Q: One serine stands out on this target, in an Asp-Ser-Thr motif at the start of a helix. The protein is a phosphopantetheine-binding protein from Paenibacillus: MFSQKQLISLVEERCGLQNLSLDSEFAKIGLDSTAIIDLMIELEVILNIDVLDNRLQLDEMIRLGDVYEYVRGLSGMQSGSAK

The starting design is a 94-residue minibinder: SPTFDSYEDFKNYALSEARARAKEIAKRPGDPKKDIKLAIRKLLLELKELAENNDDPTTKENISPLDDLQELANLVKEMYKEAVRVVAEERAAQ

Predicted structure:
Amino acid sequence: MFSQKQLISLVEERCGLQNLSLDSEFAKIGLDSTAIIDLMIELEVILNIDVLDNRLQLDEMIRLGDVYEYVRGLSGMQSGSAK
Amino acid sequence: SPTFDSYEDFKNYALSEARARAKEIAKRPGDPKKDIKLAIRKLLLELKELAENNDDPTTKENISPLDDLQELANLVKEMYKEAVRVVAEERAAQ
């Protein structure tokens, strides 16, 4: 199961940063639009999900926690728990 | 370095690049989904570098939609769709 710490560690490794949290804002840690989409694609591969779906509400994704909550929502939906 | 007279020209370039990578992926056995995602990821970074290193003012203005998170996501999604279509087409022709 993908965890908050796994997301934080992934971003820390990619950006060469330390001590990030779910409250860390993309703009303040230096992630531009390209870096955010690149992160999303990597998460799609790791989790075998489709993150870049229609209307991701990307204008509401300001901090790491927003990505985590969105990805968790998709993982729950794509696990087939509807049956 | 390529230059672009419109965003549409840039998008067509990006789709053409996605198709080329899809053709190589089609030669591989198995489920292409992960390979396509990884290829599009690499292509995205190359397109961004091309845009940042371009010194043509018209091209820089025409590709400024790449600075918008939603527009960039839309482009990536179009590249995915095109790559999926091309892999399927190439394997059927083998």
């Amino acid at each position: 199961m993908f965890s908050q710490k796994q997301l934080i560690s992934l971003v820390e490794e990619r950006c060469g940063l330390q001590n990030l949290s779910l409250d860390s804002e993309f703009a303040k840690i230096g992630l531009d639009s390209t870096a955010i989409i690149d992160l999303m694609i990597e998460l799609e591969v790791i989790l075998n999900i489709d993150v870049l779906d229609n209307r991701l509400q990307l204008d509401e994704m300001i901090r790491l926690g927003d990505v985590y909550e969105y990805v968790r929502g998709l993982s729950g939906m794509q696990s087939g728990s509807a049956k | 370095s390529p230059t672009f007279d419109s965003y549409e020209d840039f998008k067509n370039y990006a789709l053409s690049e996605a198709r080329a990578r899809a053709k190589e992926i089609a030669k591989r056995p198995g489920d292409p989904k992960k390979d396509i995602k990884l290829a599009i990821r690499k292509l995205l970074l190359e397109l961004k570098e091309l845009a940042e290193n371009n010194d043509d003012p018209t091209t820089k203005e025409n590709i400024s939609p790449l600075d918008d998170l939603q527009e960039l996501a839309n482009l990536v999604k179009e590249m995915y769709k095109e790559a999926v279509r091309v892999v399927a087409e190439e394997r059927a022709a083998q």

How do they meet?

A: The binder's helices 2 and 4 lie against the target helix running from that serine, Ser33, to Val45, where isoleucines sit among acidic residues. All structures and outcomes here are computed predictions, not measurements.

Q: The first candidate has R41Y, Q70H and A73E. How does it fare?

A: It underperforms the start by far in silico, with no reliable bound structure. Arg41, on binder helix 2, normally forms salt bridges with the target's Asp38 and Glu42, which tyrosine cannot do. The helix 4 substitutions, beside the target's Leu58, may also contribute.

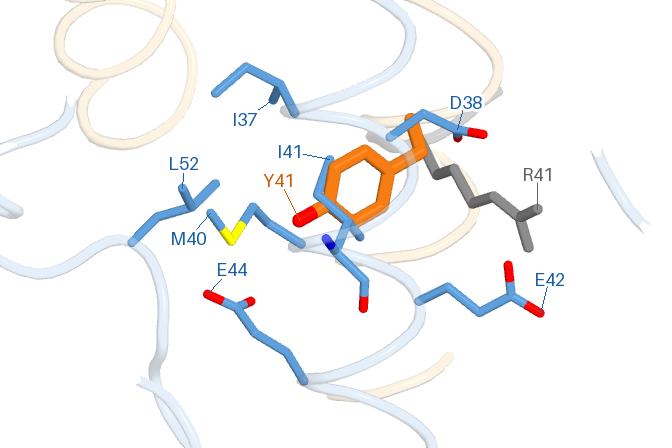
R41Y overlaid on the earlier pose near target Asp38, Ile41 and Glu42, with the old side chain gray, the new orange and the target blue. Each close-up shows one of several predicted models, with close polar atoms joined by dashes; only those that persist from model to model count as bonds in the text.

Q: What about K37R, L45K and P65V?

A: This candidate ranks higher and becomes the running best. On binder helix 2, Arg37 keeps lysine's salt bridges to the target's Glu44 and Asp50 and its hydrogen bond to the Ile49 backbone, adding bonds to Asn48 and the Glu44 backbone. Arginine's extra donors plausibly help, though no substitution is isolated. Binder Lys45 only grazes the target, and Val65 makes no lasting contact.

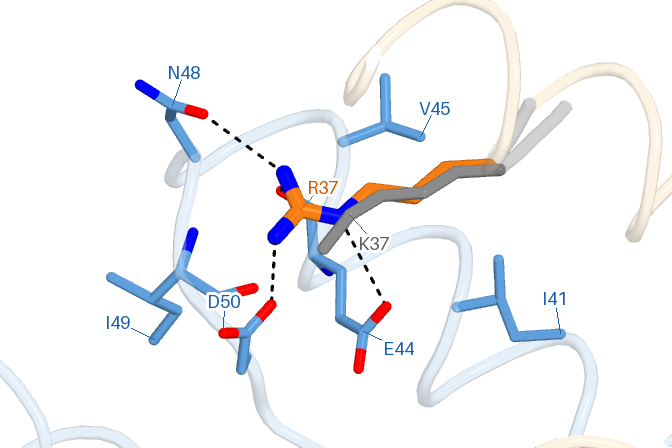
K37R beside target Glu44, Asn48, Ile49 and Asp50.

Q: And R41Y with L69G and A73V?

A: A large predicted loss. Binder Tyr41 rests on the target's Asp38 without salt bridges. On helix 4, glycine gives up Leu69's packing against the target's Ser33, Ile36 and Ile37, probably leaving a hollow despite Val73's new contact with target Leu56.

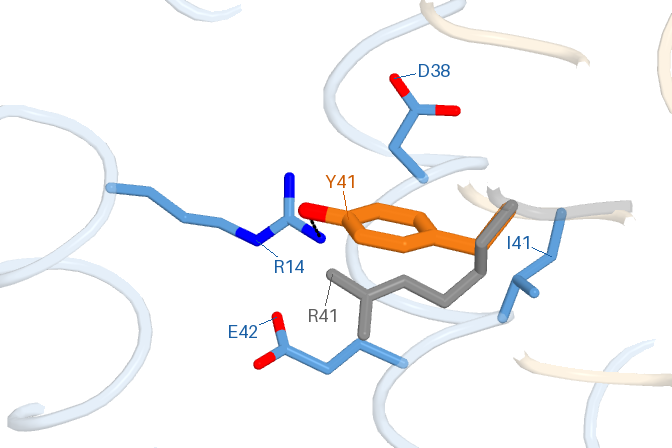
R41Y near target Arg14, Asp38, Ile41 and Glu42.

Q: What does L72V do alone?

A: It is expected to help, and is carried forward. The shorter helix 4 side chain leaves the target's Ser33 but stays on Thr34 and Ile37, while binder Val76 gains contact with target Ile41. Less bulk may let the helix settle better.

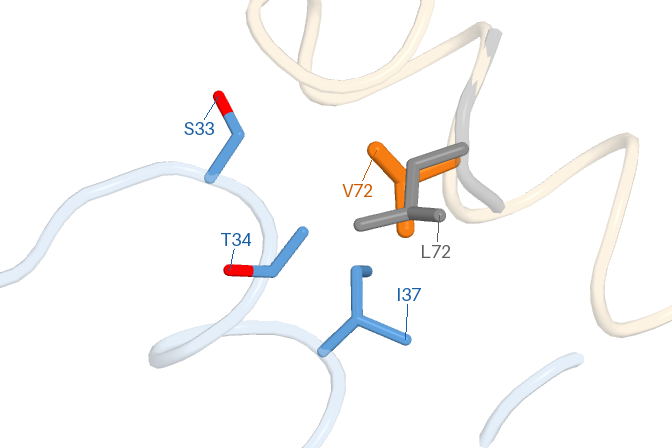
L72V against target Ser33, Thr34 and Ile37.

Q: Suppose R41Y comes with L66W and L69V?

A: That candidate is far less likely to bind, by the model, and has no dependable pose. Besides losing Arg41's charge, the binder shortens the well-packed Leu69 and puts a bulky ring on helix 3 near the target's Ser33 and Thr34. Any of these could be responsible.

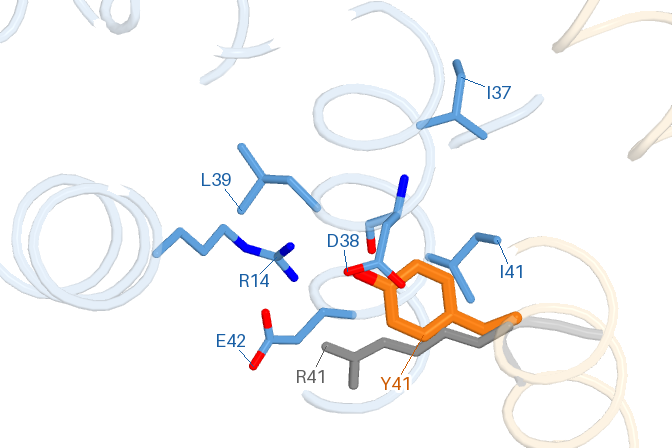
R41Y overlaid on the earlier pose near target Arg14, Asp38 and Glu42.

Q: What about reversing a charge with D67R?

A: It ranks level with the running best, which stays. This helix 3 position hydrogen-bonds to the target's Ser33 through its own backbone, so the side chain seems to matter little.

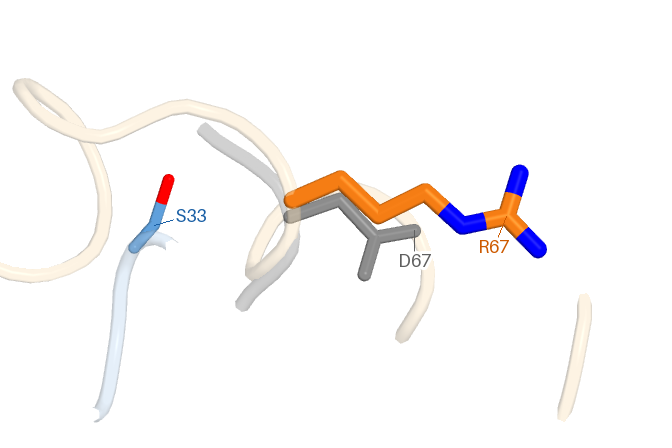
D67R beside target Ser33.

Q: How do R37Y, R41Y and L69I fare?

A: They rank far lower, and no convincing complex forms. Both helix 2 arginines lose their charge opposite the target's acidic residues, a likely cause, though the reshaped side chain at binder position 69 may add to it.

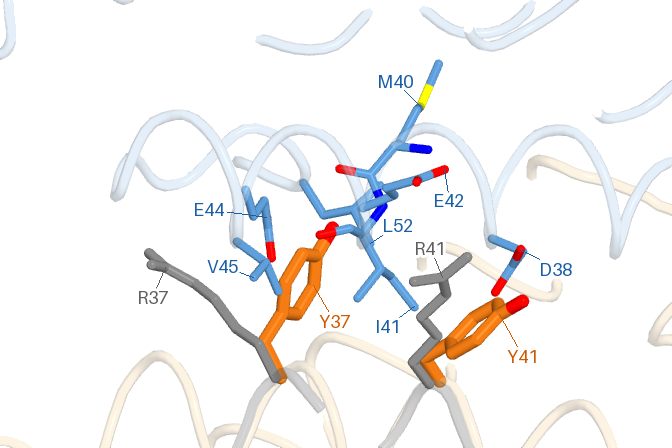
R37Y and R41Y overlaid on the earlier pose near target Asp38, Glu42 and Glu44.

Q: And K34T, N54S and I63M?

A: This candidate outperforms the running best in silico and replaces it. Thr34, on binder helix 2, only brushes the target's Val45, where lysine packed. Ser54 in a loop and Met63 on helix 3 make no steady contact. Binder Leu66 and Gln70 gain packing on target Thr34 and Leu58 respectively, but the contacts don't reveal which substitution helps.

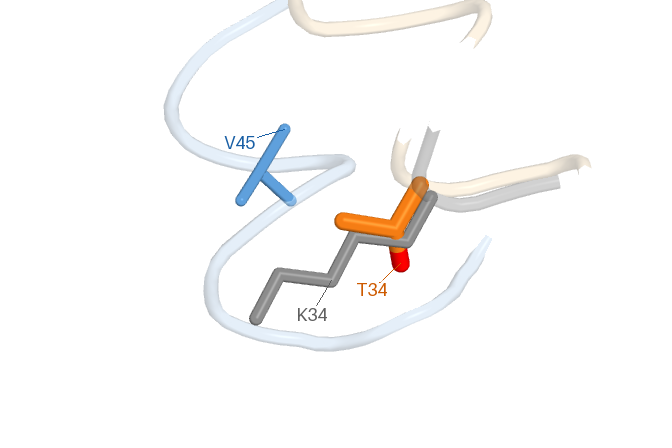
K34T beside target Val45.

Q: What happens with R41Q, K45N and K77Q?

A: The prediction hardly moves, so they are not kept. Binder Gln41 replaces salt bridges with hydrogen bonds to the target's Asp38 and Glu42, and Asn45 also bonds to Asp38. On helix 4, Gln77 retains lysine's contacts with target Leu52 and Asp53. Neutral donors can apparently stand in for charge here.

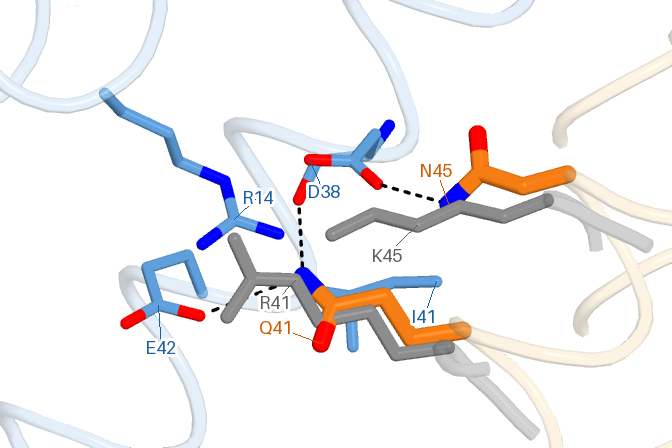
R41Q and K45N near target Asp38, Ile41 and Glu42.

Q: What about K48L, K77M and M79I?

A: They are expected to hurt badly, leaving no trustworthy pose. Leucine cannot keep the salt bridge from Lys48, on binder helix 2, to the target's Asp32, and methionine cannot replace Lys77's side-chain donor near target Asp53. Binder position 79 has no steady contact, so the lost polar groups are the likelier explanation.

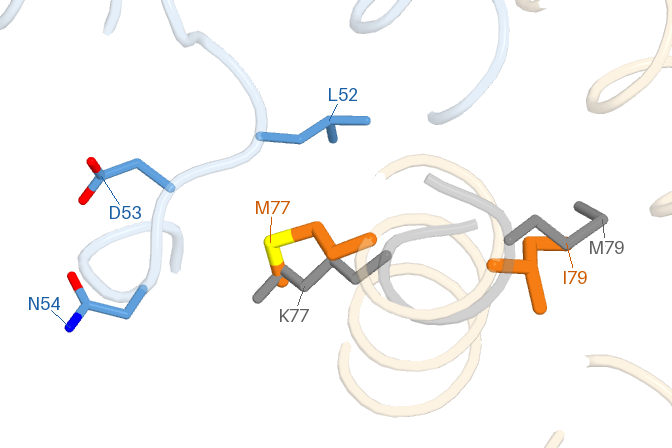
K77M and M79I near target Leu52, Asp53 and Asn54.

Q: And L38Y, K45F and L69M?

A: A predicted loss. Binder Tyr38 still packs on the target's Val45, Phe45 finds no partner, and Met69 keeps leucine's hydrophobic contacts but no longer packs on target Ser33. Binder Arg37 also loses its hydrogen bonds, perhaps because the new rings shift helix 2.

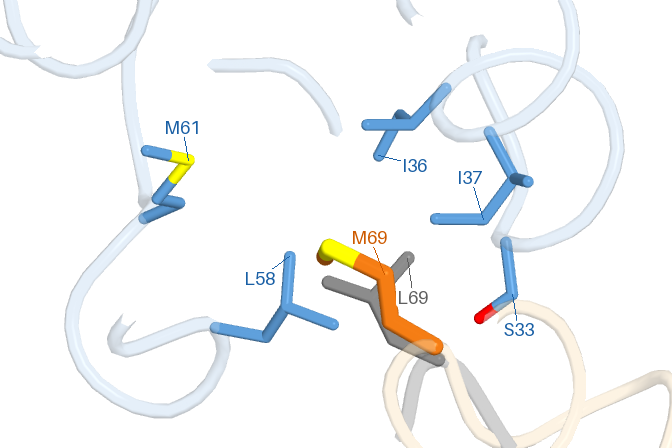
L69M among target Ser33, Ile36, Ile37 and Leu58.

Q: What does R41K do by itself?

A: It ties in silico, and arginine stays. Lysine keeps the packing and the salt bridge to the target's Asp38, losing the one to Glu42, which therefore looks dispensable.

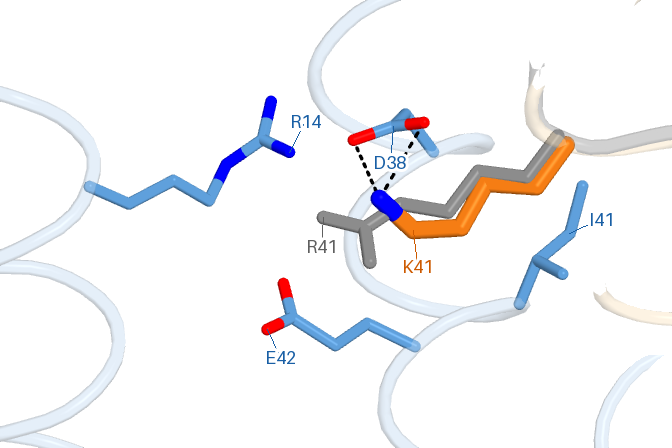
R41K near target Arg14, Asp38, Ile41 and Glu42.

Q: How about K33E, R37K and L38N, all on helix 2?

A: The candidate underperforms in silico. Glu33 turns a salt bridge with the target's Asp50 into a like-charge pairing. Binder Lys37 keeps the salt bridges but not arginine's hydrogen bonds, and Asn38 scarcely reaches target Val45. Binder Tyr80 also leaves target Glu44.

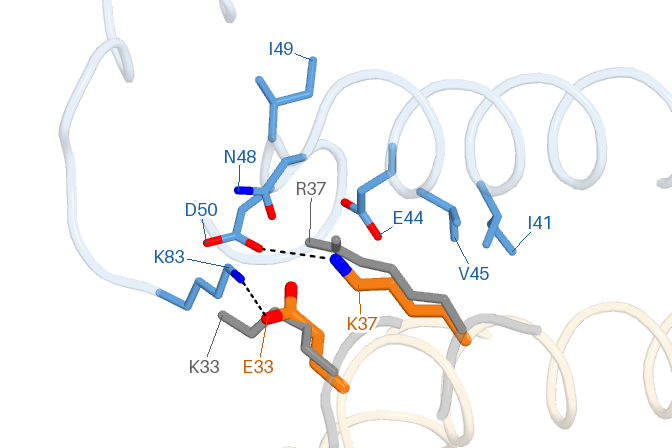
R37K and K33E near target Glu44, Asn48 and Asp50.

Q: What comes of R37M, A73K and Y80F?

A: Binding becomes much less likely, by the model, with no settled pose. Methionine lacks Arg37's charge, and phenylalanine lacks the hydroxyl with which Tyr80, on helix 4, bonds to the target's Glu44. That acid probably loses its partners, while binder Lys73 brings charge near target Ile37 and Leu58.

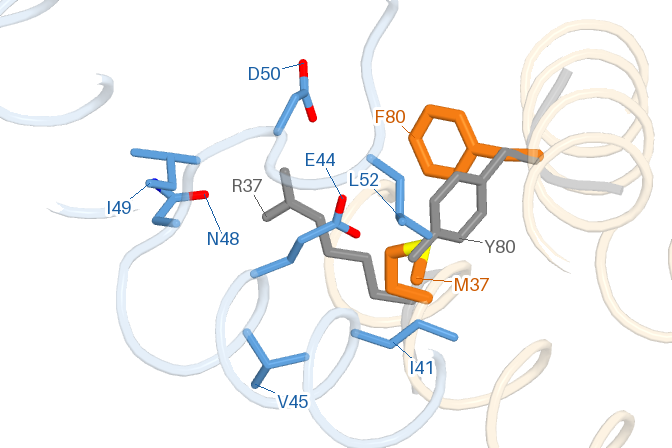
R37M and Y80F overlaid on the earlier pose near target Glu44 and Asp50.

Q: And R37K with D67E and L69P?

A: They rank far lower. Binder Glu67 keeps its backbone bond, but proline has no amide hydrogen to offer the target's Ser33 and loses Leu69's packing on Ile36 and Ile37. Binder Lys37 again lacks arginine's hydrogen bonds, so the damage may be shared.

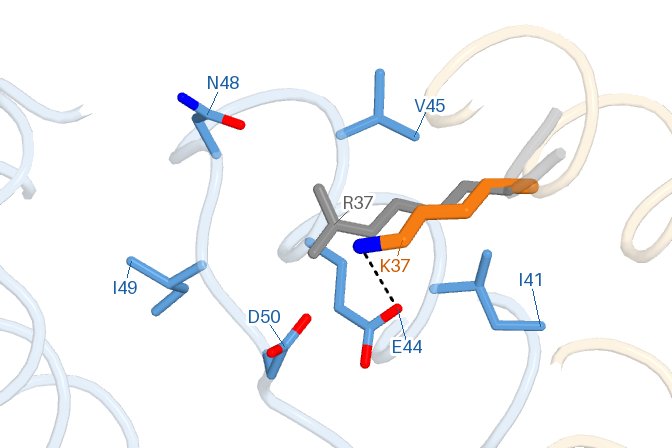
R37K near target Glu44, Ile49 and Asp50.

Q: What if R37K comes with E61K and D68N?

A: That is expected to hurt. Binder Lys61 on helix 3 and Asn68 in a loop have little or no target contact, which points toward Lys37. It loses the hydrogen bonds to the target's Asn48 and Glu44 backbone, and binder Tyr80 again parts from Glu44.

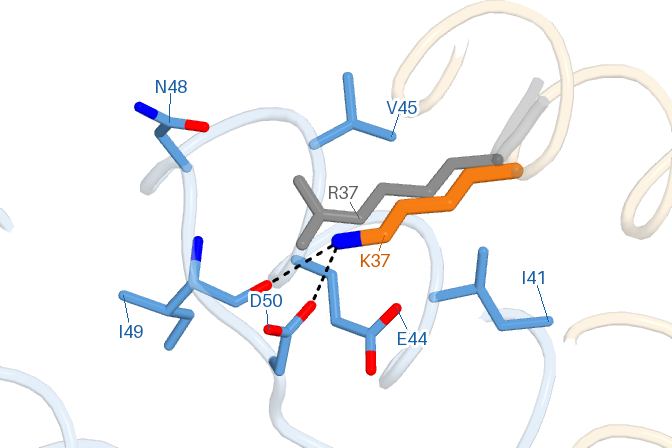
R37K beside target Glu44, Asn48 and Ile49.

Q: What about R41N, L44V and Q70V?

A: A large predicted loss, without a credible complex. All shorten binder side chains that touch the target: Arg41 at Asp38 and Glu42, Leu44 at Thr34 and Ile37, and Gln70 at Leu58. Insufficient reach is a plausible cause.

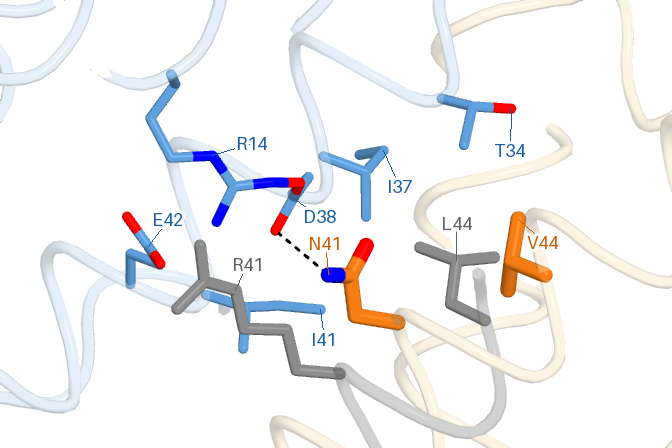
R41N and L44V near target Thr34, Ile37, Asp38 and Glu42.

Q: And V76M?

A: It underperforms severely in silico, and no reliable pose remains. Val76, on binder helix 4, fits against the target's Ile37, Ile41 and Leu52. Methionine is also hydrophobic but longer, so crowding is the likely problem.

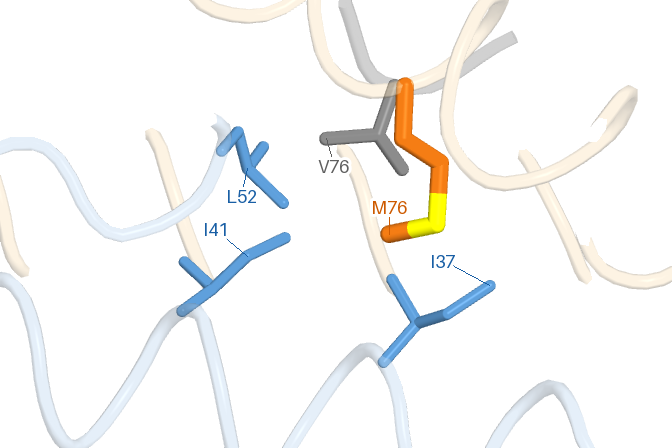
V76M among target Ile37, Ile41 and Leu52.

Q: Which design is best overall?

A: The one carrying K34T, K37R, L45K, N54S, I63M, P65V and L72V, which ranks far higher than the start and has a confidently predicted interface: SPTFDSYEDFKNYALSEARARAKEIAKRPGDPKTDIRLAIRKLLKELKELAENSDDPTTKENMSVLDDLQEVANLVKEMYKEAVRVVAEERAAQ

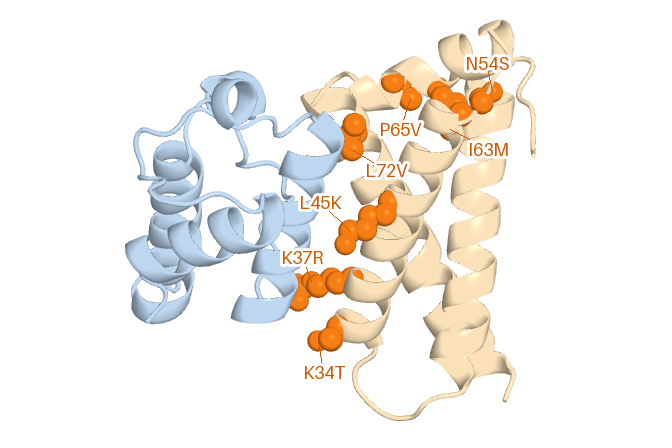
The final complex, with the target pale blue, the binder pale orange and side chains changed from the start as orange spheres.

Q: What does this target want from a binder?

A: The predictions favor a closely fitted hydrophobic center over the target's Ile36, Ile37, Ile41, Leu52 and Leu58, supplied by binder Leu44, Leu69, Val72 and Val76. The valines have the clearest support, from single substitutions.

Around that center, they favor partners for the target's acids. On the binder, that means arginine at 37 and tyrosine at 80 for Glu44, lysine at 33 for Asp50, and lysine at 48 for Asp32. Binder position 41 accepts a long donor, whether arginine, lysine or, alongside other changes, glutamine, while position 67 tolerates either charge.

They disfavor extra bulk at binder positions 72 and 76. They also disfavor tyrosine at 41, an acid at 33, and replacing Arg37 or Leu69, although that evidence comes from combined substitutions.